Researcher: The target is a transcriptional regulator from Burkholderiaceae, possibly a single domain of it.

Target sequence: MDKTSISAVSRACEIVGGKSALARAVGVKPATVAQWCTGERPVPPSKCIGIEKATKRSVRVEQILPELDWGFIRGSVKAIAEAV

Starting minibinder sequence: SFREEARALAEEHGIDLKLALNLAVLREIAKGIPGVREAVRRDVRRLARKHGKSPEQAELIIRAVEREIQ

Modelled complex:
Amino acid sequence: MDKTSISAVSRACEIVGGKSALARAVGVKPATVAQWCTGERPVPPSKCIGIEKATKRSVRVEQILPELDWGFIRGSVKAIAEAV
Amino acid sequence: SFREEARALAEEHGIDLKLALNLAVLREIAKGIPGVREAVRRDVRRLARKHGKSPEQAELIIRAVEREIQ
């Protein structure tokens, strides 16, 4: 459940150099990342791709939210971005 | 949460939770983005087909997803 996301985001923070560094990389406030690390706030599916990119795929979206079909979701995000 | 929304979708429309989870996420990504309605329909059709739904079932799912986006 949320424990998987907490572990993955905490590892992402360590990889990029801290909560503030991850926050800058994905465009959120450091407080938001702290809330992800405590489980107070769930990681939005839309931010998982940015976390993966920031860690150079050391933390993958499947490790953050493993229940989702990320092959489909990446395609949908790309198609939606191209439509705007 | 998207998990709660997925559970509600699965119960209301008689679809499996795995399909419902991905539909809830798609809806959330598309929410508040103008002009993506057709892209969303296409993706819902593709996802429904991947999960073994008939074209008729896929259209019902599209209507349910669009109601929640509007």

Modeller: All structures and effects on binding here are computed estimates, untested by experiment.

Researcher: For the first step, gain, loss or no change from V25->F in the binder?

Modeller: No real change is predicted, so the starting design remains the reference, the best so far. V25, on binder helix 2, rests against target P45, L68 and I73. Phenylalanine trades target L68 for V77. Elsewhere, binder N22 and I29 gain contacts while F2 and R3 give some up, so the changes may cancel.

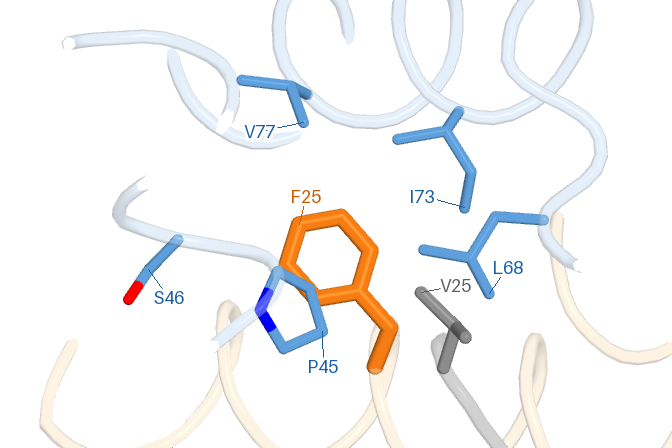
V25->F, with the old side chain gray, the new one orange, and target P45, S46, L68, I73 and V77 blue. The close-ups each come from a single predicted structure, whose polar contacts are dashed; the discussion ignores those that don't recur across predictions.

Researcher: How would D43->Y change the interaction with the target?

Modeller: It is expected to weaken it. D43, on binder helix 3, lies against target F72 and S76 and hydrogen bonds to the serine. Tyrosine may be too bulky there, but the variant cannot be placed reliably on the target, so its contacts are unknown.

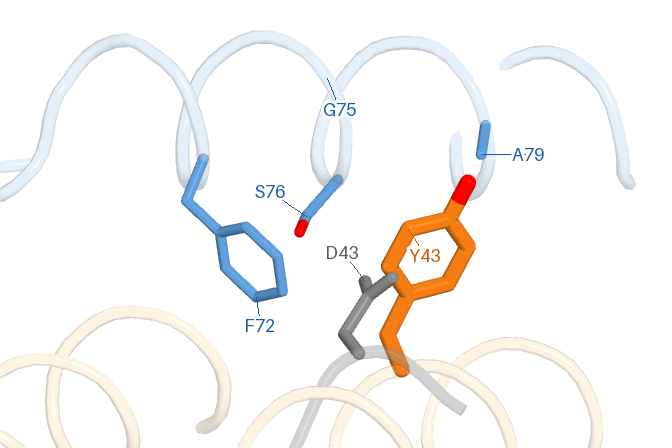
D43->Y beside target F72, G75, S76 and A79.

Researcher: If A30->E/D43->Y were adopted, would it be worth keeping for binding purposes?

Modeller: No, predicted binding declines. A30, on binder helix 2, only grazes target I80, and glutamate brings a charge to that position. Again no dependable complex emerges. Since D43->Y is unfavorable alone, the glutamate's own effect is unclear.

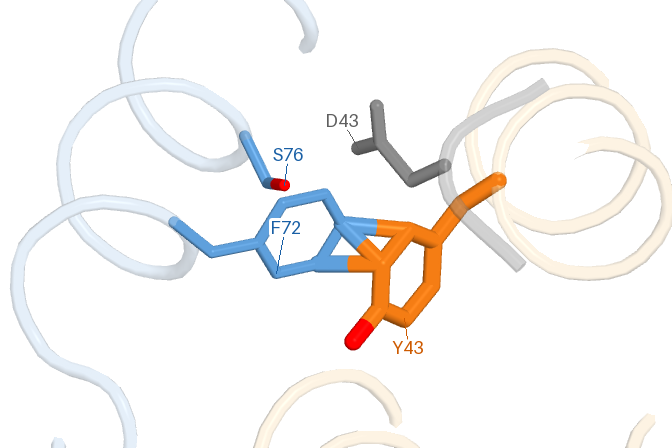
D43->Y, from the paired substitution, with target F72 and S76.

Researcher: Is binding preserved, improved or reduced following L26->R?

Modeller: Reduced, by prediction. L26, on binder helix 2, lightly brushes target F72, S76 and I80. The variant's placement is uncertain, though a long, charged side chain plausibly suits this largely nonpolar patch poorly.

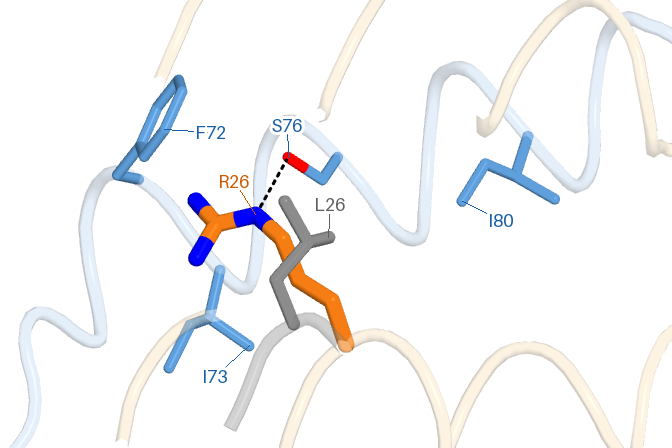
L26->R among target F72, I73, S76 and I80.

Researcher: Might the F2->A variant bind the target more poorly?

Modeller: Yes, poorer binding is expected. F2, on binder helix 1, covers target P45 and L65. The alanine variant has no trustworthy binding arrangement, and a methyl group presumably cannot replace the ring's broad surface.

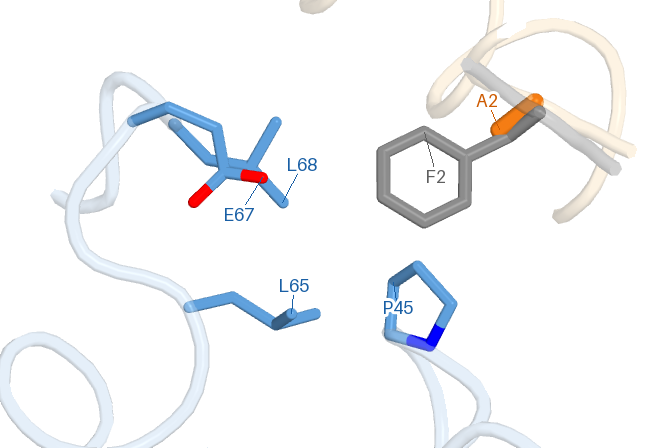
F2->A overlaid on the reference pose, with target P45, L65, E67 and L68.

Researcher: What's the likely effect of D43->L?

Modeller: A large predicted gain in binding, and this becomes the reference. Leucine gives up the hydrogen bond to target S76, but still touches F72 and S76 and extends to A79 and I80. Binder I29 also picks up target I80 as binder V36 loses it. This face of the target helix seems to prefer an aliphatic side chain to either a carboxylate, which is costly to bury, or tyrosine's rigid ring.

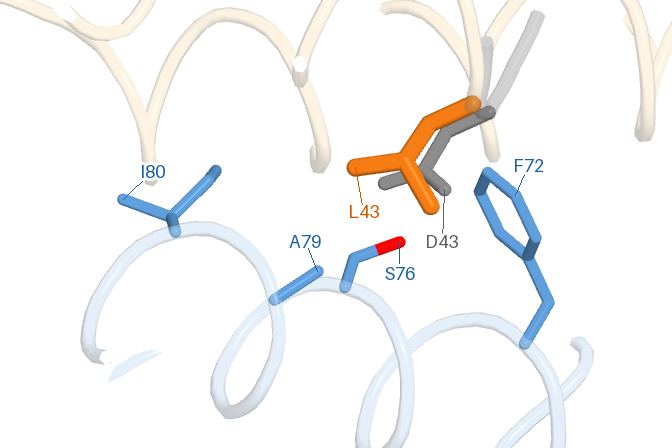
D43->L against target F72, S76, A79 and I80.

Researcher: Gain, loss or no change from F2->Y/L43->M?

Modeller: A predicted gain, so both substitutions join the reference. Binder Y2 keeps target P45 and L68, lets go of L65 and hydrogen bonds to E67, an interaction that tyrosine's hydroxyl suits. The flexible binder M43 retains target F72, S76 and A79, exchanging I80 for G75. Binder N22 also reaches target F72, and binder A39 meets target A79. Neither substitution can be credited separately.

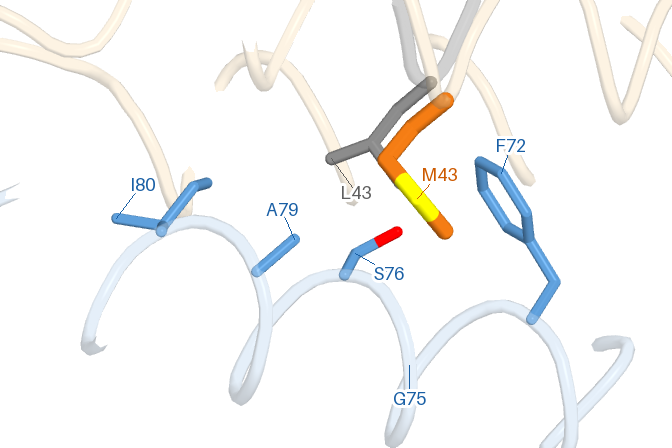
L43->M with target F72, G75, S76, A79 and I80.

Researcher: How would I29->Y/A39->F change the interaction?

Modeller: It is predicted to weaken it greatly. On binder helix 2, I29 sits against target V77 and I80. Tyrosine keeps V77 but leaves I80, hydrogen bonding to the target backbone at P45 and S46. On binder helix 3, F39 adds target I80 to alanine's contact with A79. However, binder Y2 loses target L68, and binder N22 and L26 lose target F72. Together the rings may push the binder out of its seat.

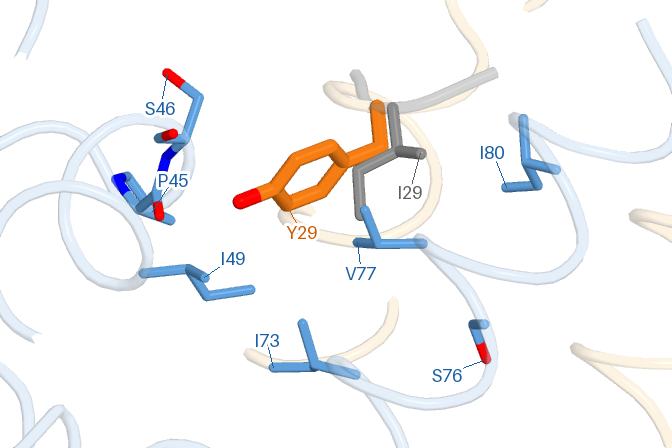
I29->Y near target P45, S46, V77 and I80.

Researcher: Would Y2->M/N22->L be worth keeping for binding purposes?

Modeller: No, modelled binding declines sharply. Methionine lacks the hydroxyl that binder Y2 offers target E67. N22, on binder helix 2, touches target D69 and F72 and hydrogen bonds to the D69 backbone, which a leucine side chain cannot do. Losing these polar groups could matter, but the complex is too uncertain to show new contacts.

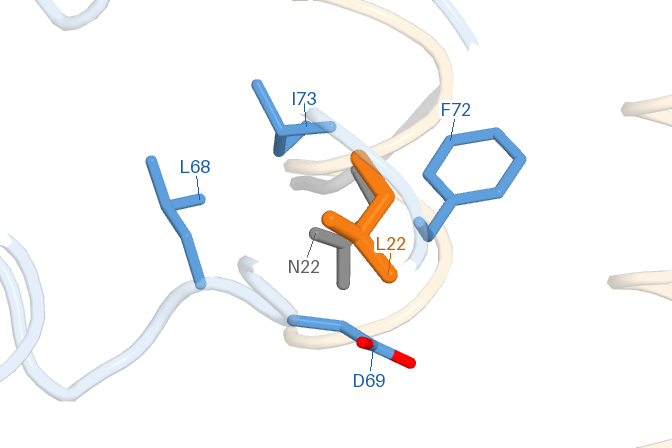
N22->L overlaid on the reference pose, with target L68, D69, F72 and I73.

Researcher: Is binding preserved, improved or reduced following R3->H/V25->L?

Modeller: Much reduced, in the prediction. R3, on binder helix 1, forms a salt bridge with target E67, whereas the shorter, mostly neutral histidine lies against target P42. Binder L25 keeps target P45 and I73 but loses L68. Binder Y2 also loses target L68 and its bond to E67, although binder N22 gains a bond to the E67 backbone. Disruption around E67 may be responsible, but the substitutions are not separated.

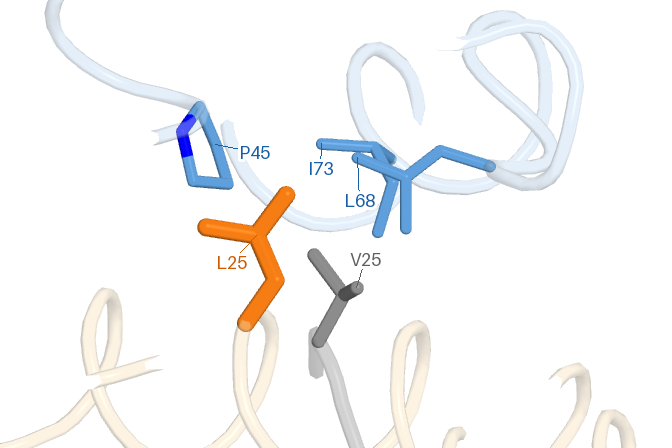
V25->L beside target P45, L68 and I73.

Researcher: Might N22->L alone bind the target more poorly?

Modeller: Yes, far poorer binding is expected. Leucine touches target D69 and I73, but asparagine's backbone hydrogen bond and its contact with target F72 disappear. Binder L26 and M43 come away from F72 as well. This step isolates the substitution, and suggests that the amide anchors helix 2 so that nearby side chains can pack.

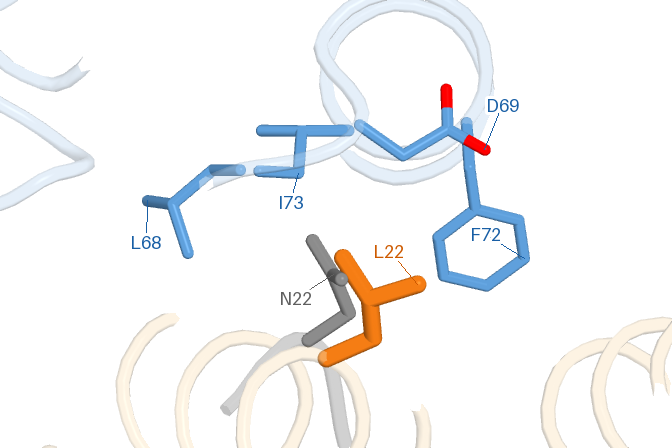
N22->L with target L68, D69, F72 and I73.

Researcher: What's the likely effect of R42->K?

Modeller: Likely no real change in predicted binding, so the reference keeps arginine. R42, on binder helix 3, just skims target A79, and lysine makes no lasting contact. Keeping the charge at such a peripheral position probably disturbs little.

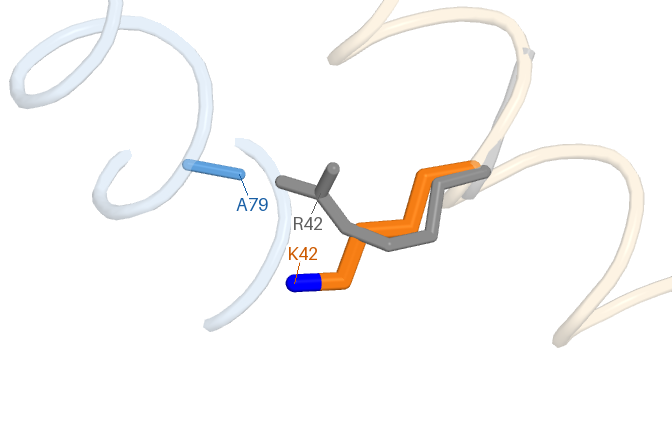
R42->K near target A79.

Researcher: Gain, loss or no change from V25->A?

Modeller: A computed gain, and A25 enters the reference. Alanine keeps target P45 and L68 while giving up I73. Binder N22 now meets target L68, and binder E28 reaches target P45 and hydrogen bonds to the S46 backbone, though binder I29 loses target I80. A smaller side chain may let helix 2 settle differently. Size alone is not the rule, since phenylalanine is tolerated here in the starting design.

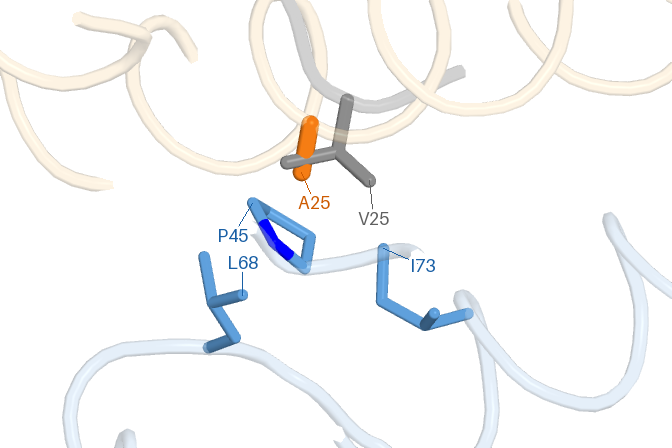
V25->A facing target P45, L68 and I73.

Researcher: How would L26->V change the interaction?

Modeller: It is expected to weaken it considerably. In the reference, binder L26 leans on target F72, whereas valine merely grazes target I73. Binder N22 also loses its packing against target D69 and F72, and binder E28 against target P45. Valine is shorter and less favorable in a helix, and either property could contribute.

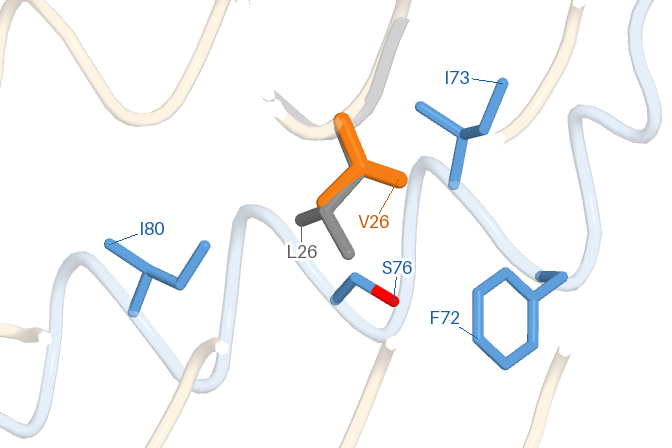
L26->V among target F72, I73, S76 and I80.

Researcher: If K50->R were adopted, would it be worth keeping?

Modeller: No, predicted binding declines with it. K50, on binder helix 3, makes a salt bridge with target D69. Arginine preserves that and adds contact with target F72, but binder N22 loses its packing against both, and binder I29 leaves target I73. The broader guanidinium group may crowd a site that N22 already serves.

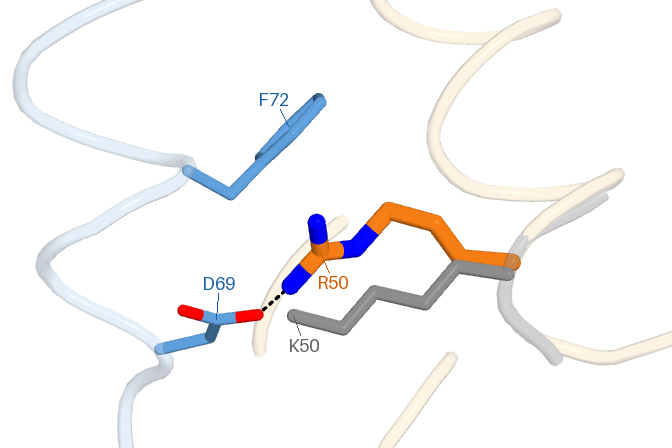
K50->R beside target D69 and F72.

Researcher: Is binding preserved, improved or reduced following E28->H/L47->F?

Modeller: Reduced, as modelled. E28, on binder helix 2, touches target P45 and S46 and hydrogen bonds to the serine's backbone and side chain. Histidine rests on target P44 and P45 without those bonds. On binder helix 3, F47 keeps leucine's contact with target F72 and adds D69. The lost bonds may outweigh the added packing, though either substitution could be responsible.

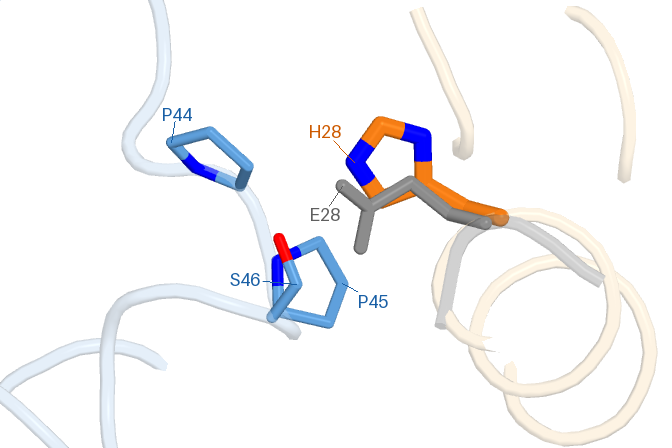
E28->H with target P44, P45 and S46.

Researcher: Might the S1->Y/I29->V variant bind more poorly?

Modeller: Yes, much poorer binding is expected. At the binder's N-terminus, tyrosine turns serine's faint touch on target P42 into a firmer contact. Binder V29 keeps target P45, S46 and V77 but, a carbon short of isoleucine, misses I73. That may leave a gap, but these modest changes do not fully explain so large a loss.

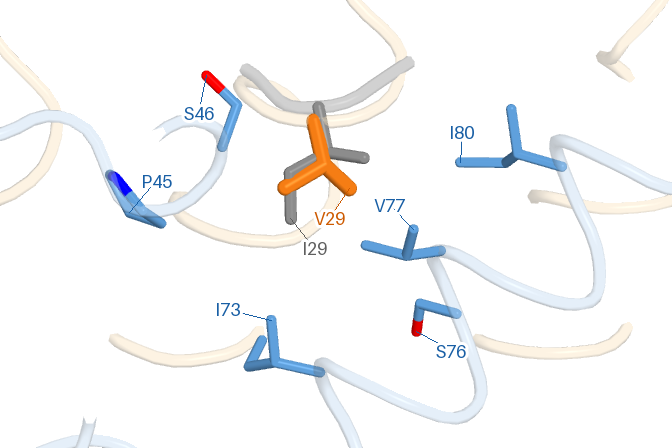
I29->V near target P45, S46, I73 and V77.

Researcher: What's the likely effect of V36->L?

Modeller: A large loss in predicted binding. V36, in the loop between binder helices 2 and 3, touches target I80. Leucine also reaches target V84, and binder R46 gains target F72. Meanwhile binder N22, I29 and A39 lose target F72, I73 and A79, respectively. Extra bulk in the loop may shift the binder at the expense of more central contacts.

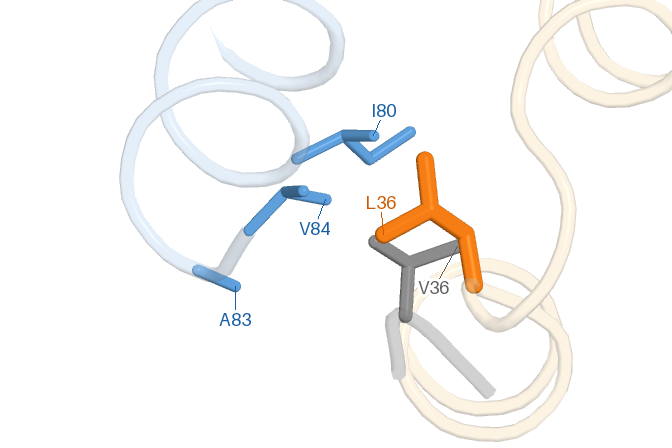
V36->L beside target I80, A83 and V84.

Researcher: Which design is best overall?

Modeller: The one carrying F2->Y/V25->A/D43->M, which is predicted to bind far better than the start and has a confidently modelled interface.

Final sequence: SYREEARALAEEHGIDLKLALNLAALREIAKGIPGVREAVRRMVRRLARKHGKSPEQAELIIRAVEREIQ

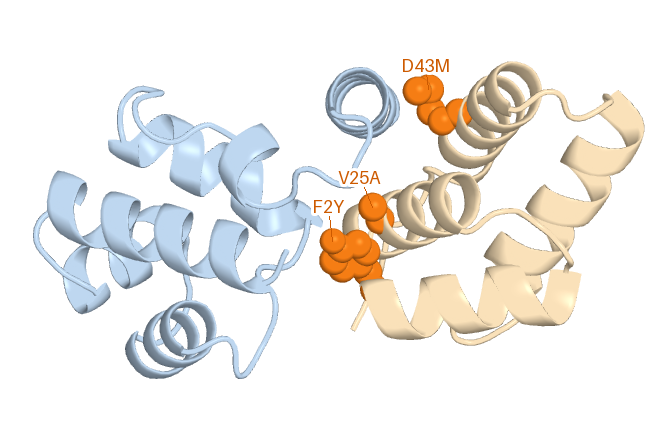
The final complex, with the target pale blue, the binder pale orange, and side chains that differ from the start as orange spheres.

Researcher: What does this target want from a binder?

Modeller: The predictions favor closely fitted nonpolar side chains along the target helix from F72 to I80, supplied by binder L26, I29, I33, V36, A39, M43 and L47. Binder position 43 is the clearest case: leucine does far better than aspartate, methionine improves on that when paired with Y2, and tyrosine does worse than the start. Near target P45 and L68, they favor an aromatic ring at binder position 2 and a small alanine at 25.

Around this packing, they favor specific polar partners: binder N22 for the backbone of target D69, binder K50 for that residue's charge, binder Y2 and R3 for target E67, and binder E28 for target S46. Support is strongest for N22, while the bonds made by Y2, R3 and E28 are probed only in paired substitutions.

In the binder, the predictions argue against replacing the amide at 22 with leucine, shortening or charging L26, stripping the ring from position 2, or enlarging V36 or K50. Both pairs that alter I29 also fare badly. Added contacts tend not to pay when binder N22 or L26 loses its hold on target F72.